# Mutating a minibinder against acireductone dioxygenase

The target is acireductone dioxygenase from Dictyostelia, and the binder is a 72-residue helical miniprotein. All structures and binding outcomes here are computed predictions, and none comes from an experiment.

Target: MRSYYYDTPEKIVSVEDLKAINILYFPMNMEGYVEQLNNICETRGYKNRDEVKLNKDTPNLEDKLKIFFEEHLHDDEEIRFILDGCGFFDVRDGNDQWIRIRVEKGDLIIVPANMYHRFALDENRYVHAMRLFTDAPKWVPINRNKVAAN

Starting binder: QLPKFSDEELRAEFARLWSRLSGGKPISEETFEVLFAEFKEYQKTYRSPIRAFEALMFSDEFDEFYEALQQQ

A model of the two together, with the target as the first chain:
Amino acid sequence: MRSYYYDTPEKIVSVEDLKAINILYFPMNMEGYVEQLNNICETRGYKNRDEVKLNKDTPNLEDKLKIFFEEHLHDDEEIRFILDGCGFFDVRDGNDQWIRIRVEKGDLIIVPANMYHRFALDENRYVHAMRLFTDAPKWVPINRNKVAAN
Amino acid sequence: QLPKFSDEELRAEFARLWSRLSGGKPISEETFEVLFAEFKEYQKTYRSPIRAFEALMFSDEFDEFYEALQQQ
Repeated sequence: MRSYYYDTPEKIVSVEDLKAINILYFPMNMEGYVEQLNNICETRGYKNRDEVKLNKDTPNLEDKLKIFFEEHLHDDEEIRFILDGCGFFDVRDGNDQWIRIRVEKGDLIIVPANMYHRFALDENRYVHAMRLFTDAPKWVPINRNKVAAN
Repeated sequence: QLPKFSDEELRAEFARLWSRLSGGKPISEETFEVLFAEFKEYQKTYRSPIRAFEALMFSDEFDEFYEALQQQ
């Protein structure tokens, strides 16, 4: 995992800096993560999970990426465990600046509830991720700078 | 225990996400209602509307429909 300010990439963001804004990181042992994953889920109350795989063979990938890249927030945590490939989670810091978090195989990140974020792929267009879910929190459809028309 | 969204709230969010995905491609009201009903079924599992929409747009049935729409 590597994190930096999107507009000033030389300005590195540490795991401790991310923790200070309530973003958690767990490096996963990819040779035997099942017990570690189950412990995290039990401790934090993640009761549901699914998997998403995005690659160049994904039907209408570019249209689907528009949905992921829309800046949004919701009432529950965003938990992603990267099983293979890589991706970007962009988050707003306390000064409304984009922090780009590059995640790759073995990275599990937790973005807190009510934090604005978006997801992107690099040019290789490949990620395989597990998504974890708590009990269903109330959805509040808040999208920043939305959609004046529609 | 699960948050409850009104039908109007879900419909507005679905329409917004559809426009974002499709670039605003027109579909009949009949087709919209079929897709919205499927979206609501996913919403029973994925309580967040955006997560339910993601589940819908990755379904095989939706991919077949969307590919056909793209060729019109």

Binder helices 1, 3 and 4 gather around the target helix that carries D63, K64, I67 and F68, while binder R51 reaches toward target D76 and E78. Each mutant is made from, and compared with, the best design so far, called the template.

## R20D/L21V/Y46H

Binder R20 lies along target K66 and I67 and forms a salt bridge with E70. Binder L21 rests on target D63, K64 and I67, and Y46 hydrogen-bonds to target D50. Which way does predicted binding move?

Result: Sharply downward. No reliable pose emerges. Aspartate may repel target E70, and the smaller valine may cover less of the helix.

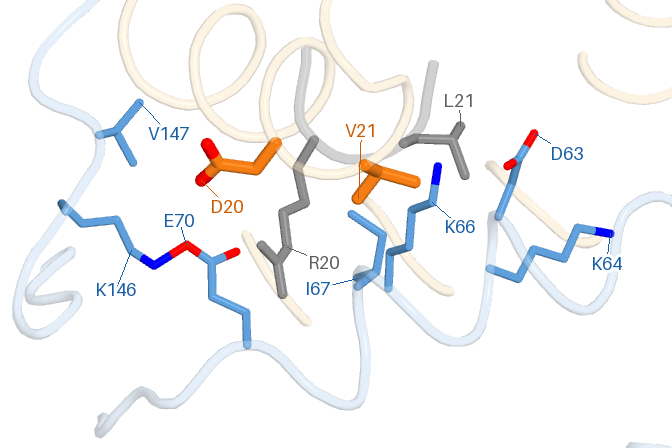
R20D/L21V laid onto the template's pose near target K64, I67 and E70, with old side chains gray, new ones orange and target residues blue. In every panel, a dashed line is a polar contact in that particular model; the text counts only contacts that most of the models share.

## R47Q/P49A/F58Q

Binder R47 touches target A136, P49 touches target W139, and F58 nestles against target L54, K64 and F68. Would you expect a stronger or weaker binder?

Result: Much weaker, as modelled. Q47 and A49 make no lasting contact, and Q58 only grazes target R131 and W139. A polar amide probably cannot replace phenylalanine on that hydrophobic patch.

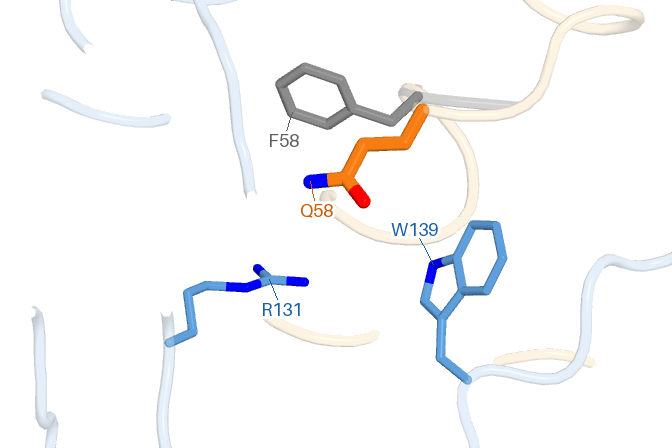
F58Q with target R131 and W139, the old binder laid onto the new pose.

## R51N/F58Y/D63W

Binder R51 pairs with target D76 and E78, F58 sits on target L54 and F68, and binder D63 pairs with target K64. How does binding shift, if at all?

Result: It is predicted to fall steeply, with no dependable pose. Removing charge partners at both ends of the interface is a plausible cause.

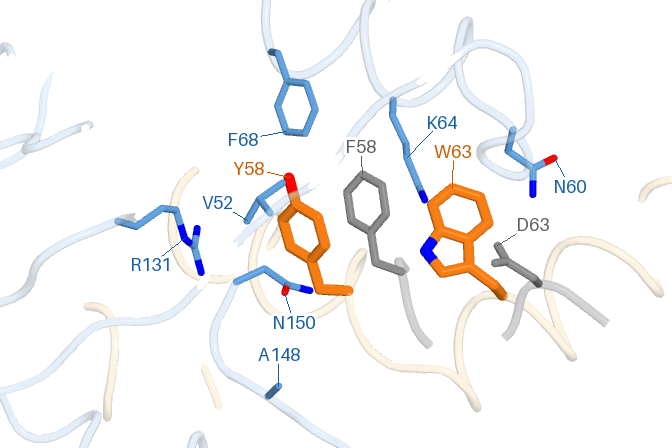
F58Y/D63W near target N60, K64 and F68.

## R20K/R51T/F58N

Binder R20 pairs with target E70, R51 with target D76 and E78, and F58 meets target L54 and F68. Is it true that this mutant binds more poorly?

Result: Yes, far more poorly in the prediction. The pose moves. K20 still touches target I67 and E70, but without the salt bridge. T51 keeps only target F133, and N58 skims its patch. Lost charge pairing and packing likely add up.

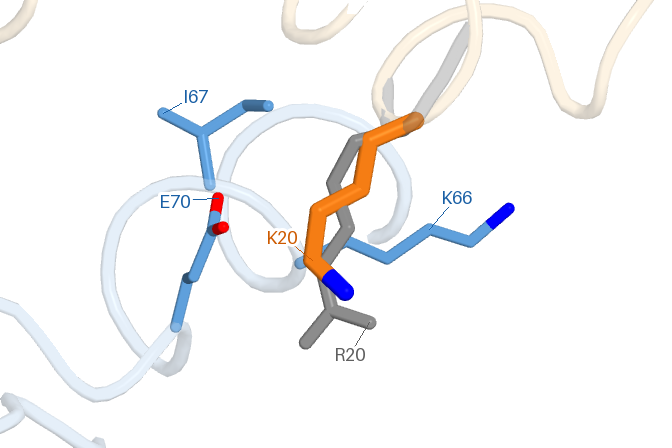
R20K with target K66, I67 and E70, the old binder laid onto the new pose.

## L2Y/P3R/L21M

Binder L2 and P3, in the opening loop, have no steady partner, while L21 rests on target D63, K64 and I67. In which direction does binding change?

Result: Upward; predicted binding improves, and this mutant becomes the template. R3 hydrogen-bonds to target D75 through backbone, Y2 brushes D75, and M21 keeps leucine's partners. Binder L17 now meets target I67, and R47 pairs with target D135. The wider footprint may explain the gain, though no mutation is tested alone.

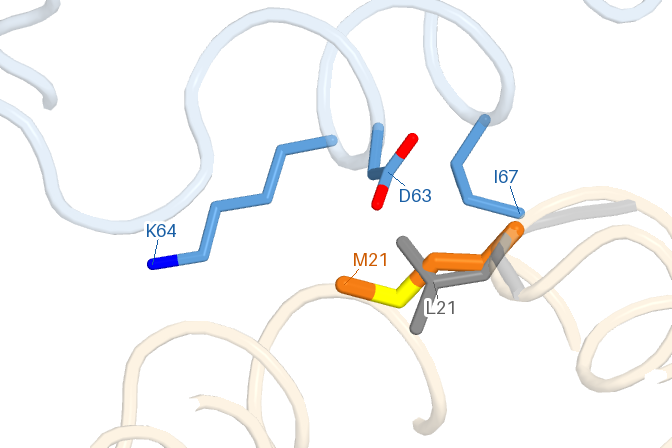
L21M with target D63, K64 and I67, the old binder laid onto the new pose.

## R20Y/F53W/Y66N

Binder R20 and F53 both contact target I67. Binder Y66 lies on target N60 and hydrogen-bonds to target D63. Would you call this mutant stronger or weaker?

Result: Far weaker by prediction, with no convincing pose. Bulkier rings may crowd target I67, while asparagine gives up tyrosine's reach.

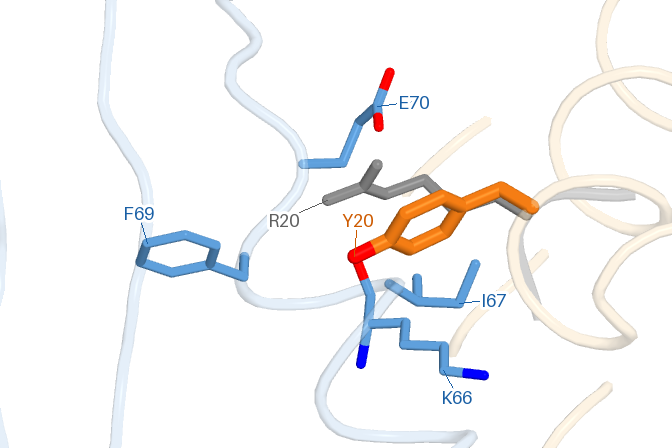
R20Y laid onto the template's pose near target K66, I67 and E70.

## E38Y/T45I/Q70H

Binder E38 grazes target N143 and K146, T45 rests on target P137, and Q70 skims target N60 and D63. Does binding shift?

Result: It shifts downward in the model. The pose moves, Y38 finds no partner, I45 only brushes target P137, and H70 stays peripheral. Binder I50 leaves target I67. These modest changes do not clearly explain the decline.

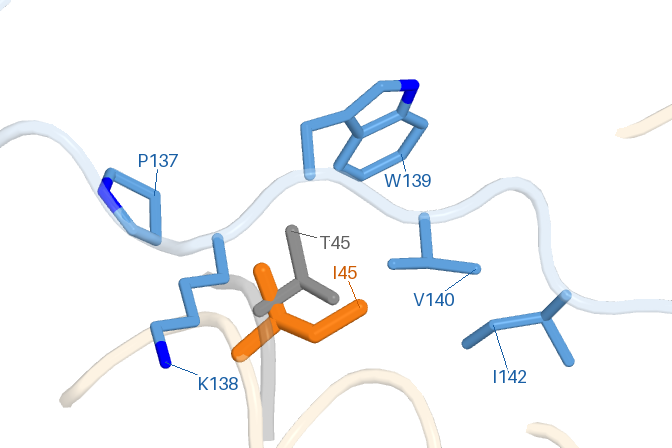
T45I beside target P137, K138 and V140.

## F58Y/E61D/Y66A

Binder F58 sits on target L54, K64 and F68, E61 has no steady partner, and Y66 hydrogen-bonds to target D63. Is a colleague right to expect poorer binding?

Result: Yes, predicted binding is much poorer, and no trustworthy pose appears. Alanine removes both ring and hydrogen bond at 66, and a hydroxyl at 58 may suit the hydrophobic patch badly.

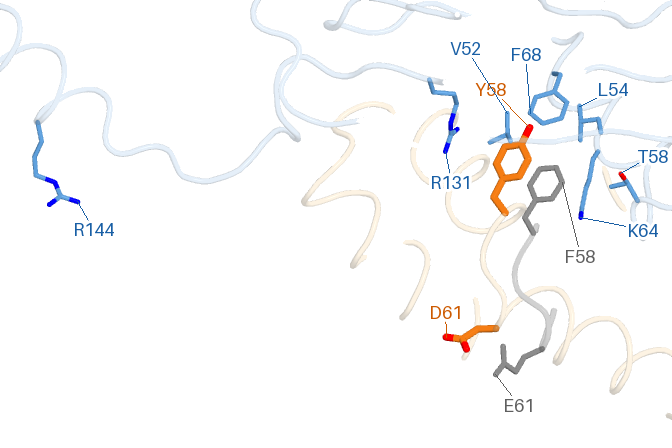
F58Y/E61D near target L54, F68 and R144.

## E38L/E61D/Y66F

Binder E38 lightly touches target N143 and K146, E61 is unpartnered, and Y66 engages target N60 and D63. Which way does binding go?

Result: Computed binding deteriorates greatly. L38 reaches target I142, D61 brushes target N145, and binder D63 and E67 gain hydrogen bonds to target N60. F66 keeps its packing but cannot hydrogen-bond to target D63. The missing hydroxyl is a suspect, although E61D recurs here too.

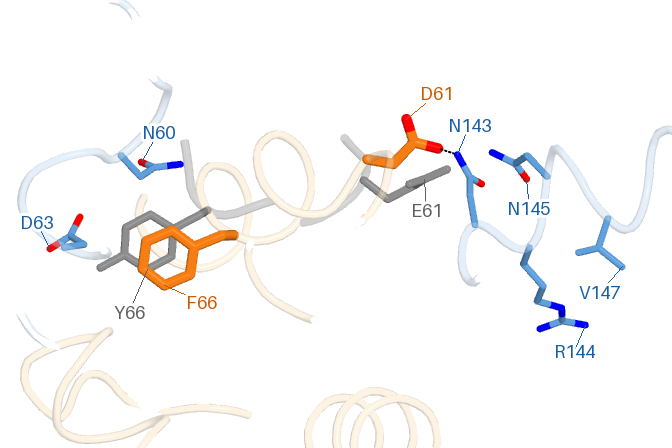
Y66F/E61D near target N60, D63 and N145.

## T45V/E54Q/F65W

Binder T45 touches target P137, E54 touches target F68 and pairs with R131, and F65 meets target A149. Is this a stronger or weaker binder?

Result: Neither; predicted binding is comparable, and the template stays. In a shifted pose, V45 adds target K138, Q54 keeps F68 without the salt bridge, and W65 loses contact. Either the bridge is dispensable or gains offset its loss.

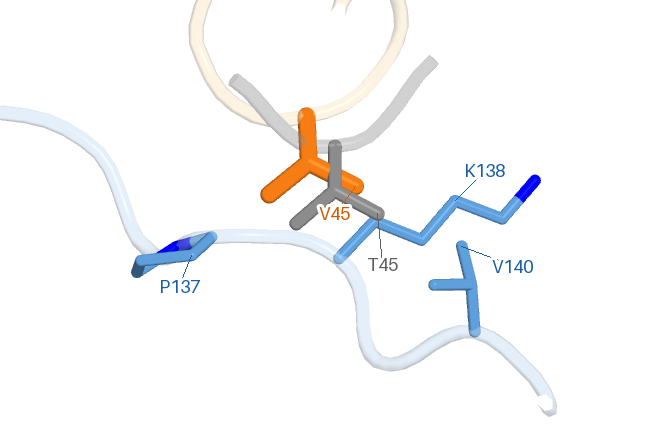
T45V beside target P137, K138 and V140.

## R20K/R47Y/D63W

Binder R20, R47 and D63 form salt bridges with target E70, D135 and K64, respectively. How does binding respond?

Result: It shifts far downward in the prediction, leaving no credible pose. Lysine keeps its charge, but the aromatic replacements cannot form salt bridges, which may contribute.

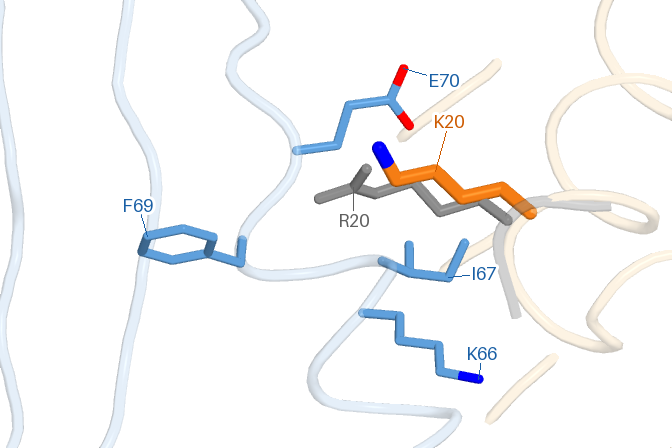
R20K near target K66, I67 and E70.

## R16M/E38V/F58W

Binder R16 pairs with target E70, E38 grazes target N143 and K146, and F58 lies against target L54, K64 and F68. Would this mutant bind more poorly?

Result: Yes, by a wide predicted margin, and the pose is uncertain. Methionine cannot pair with target E70, and tryptophan may be too large for phenylalanine's place.

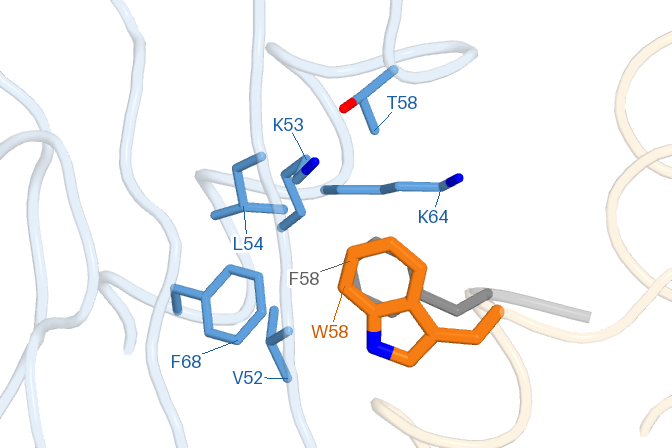
F58W laid onto the template's pose near target L54, K64 and F68.

## E38F/T45L/Y66L

Binder E38 skims target N143 and K146, T45 touches target P137, and Y66 hydrogen-bonds to target D63. What is the direction of any change?

Result: Strongly downward for modelled binding. The pose shifts. F38 gains target I142 and V147 and L45 keeps P137, but L66 touches only target N60. Binder R20, M21 and I50 also lose contacts on the target helix. New peripheral packing apparently cannot repay a looser hold there.

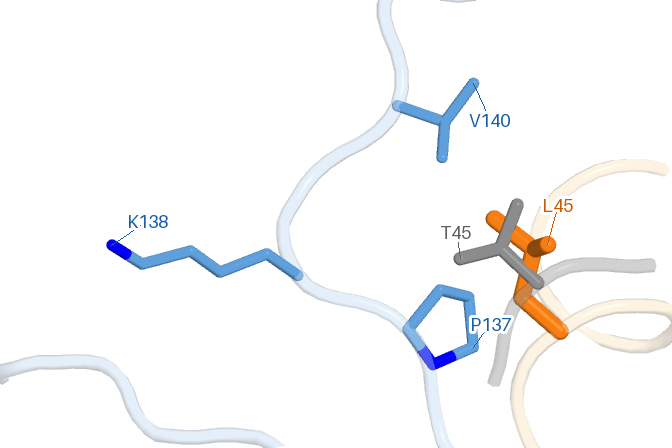
T45L beside target P137, K138 and V140.

## R47L/R51H/E54I

Binder R47 pairs with target D135, R51 with target D76 and E78, and E54 with target R131. Would you expect stronger or weaker binding?

Result: Weaker, as computed. The pose moves and these salt bridges vanish. L47 rests on target A136 and P137, H51 on H74, and I54 on F68. Packing seems an incomplete substitute for charge pairing here.

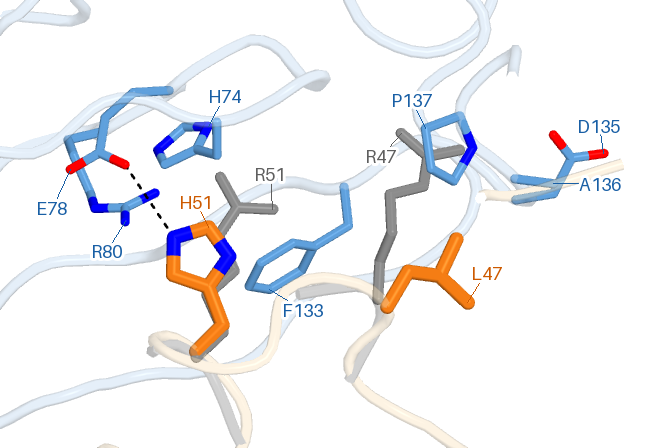
R51H/R47L near target H74, E78 and D135, the old binder laid onto the new pose.

## R20I/T45V/I50M

Binder R20 lies along target K66 and I67 and pairs with E70. Binder T45 touches target P137, and I50 touches target I67, E70 and H72. How does binding shift, if at all?

Result: Predicted binding shifts upward, making this the template. I20 keeps arginine's packing without its polar bonds. V45 adds target K138, M50 contacts target E70 and H72, and binder E41 gains target I142. Position 20 may need fit more than charge, perhaps because binder R16 also pairs with target E70. Individual contributions remain unresolved.

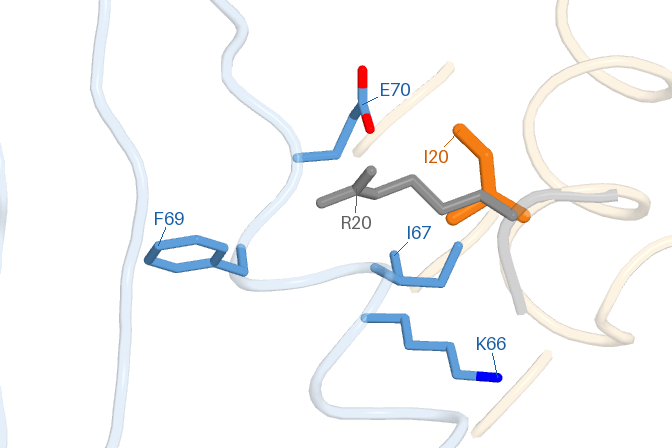
R20I beside target K66, I67 and E70.

## R51E/E54G/M57Q

Binder R51 pairs with target D76 and E78, E54 pairs with target R131, and M57 covers target K64, I67 and F68. Is it true that binding becomes poorer?

Result: Yes, much poorer in the model. In a shifted pose, E51 only grazes target H74, G54 loses contact, and Q57 lets go of target F68. The acidic patch probably repels glutamate, and glycine may loosen the binder's helix.

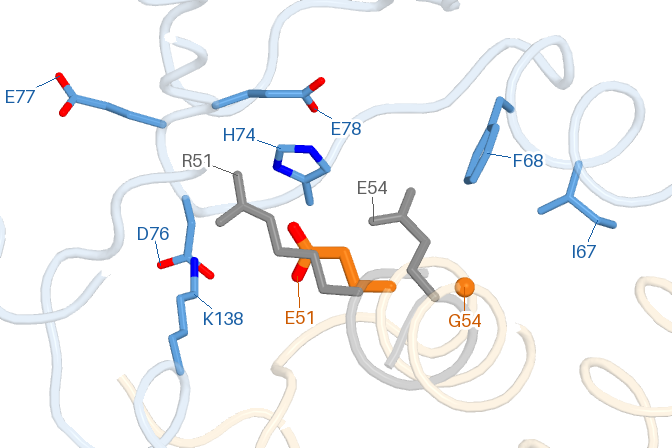
R51E/E54G near target F68, H74, D76 and E78.

## What this target wants

The best design carries L2Y/P3R/L21M and R20I/T45V/I50M. It has a confidently modelled interface and is predicted to bind far better than the start.

Final binder: QYRKFSDEELRAEFARLWSIMSGGKPISEETFEVLFAEFKEYQKVYRSPMRAFEALMFSDEFDEFYEALQQQ

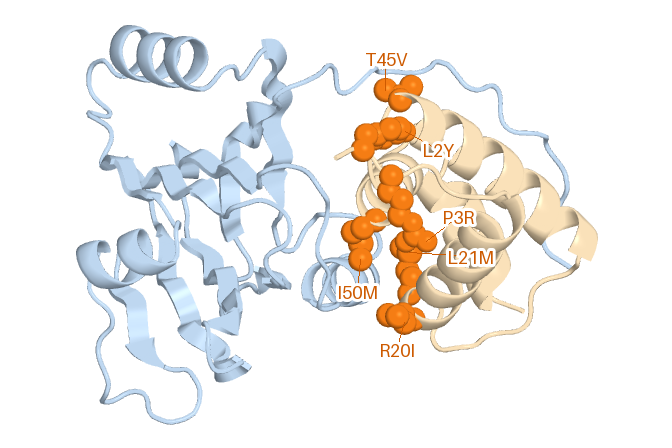
The final complex, with the target pale blue, the binder pale orange and mutated side chains as orange spheres.

The predictions favor hydrophobic cover for the target helix around K64, I67 and F68, supplied by binder L17, I20, M21, F53, M57 and F58. They favor arginine at binder 51 for target D76 and E78, and tyrosine at 66 to pack on and hydrogen-bond to target D63. Every mutant that replaces R51, F58 or Y66 fares worse, though always alongside other mutations.

Around this core, the favored design pairs binder R16, R47 and D63 with target E70, D135 and K64. Binder R3 reaches target D75, V45 rests on target P137 and K138, and M50 meets target E70 and H72. The salt bridge from binder E54 looks less critical.

The predictions argue against an acid facing the target's acidic patch, polar or larger side chains at binder 58, and trading central contacts for extra packing at the rim.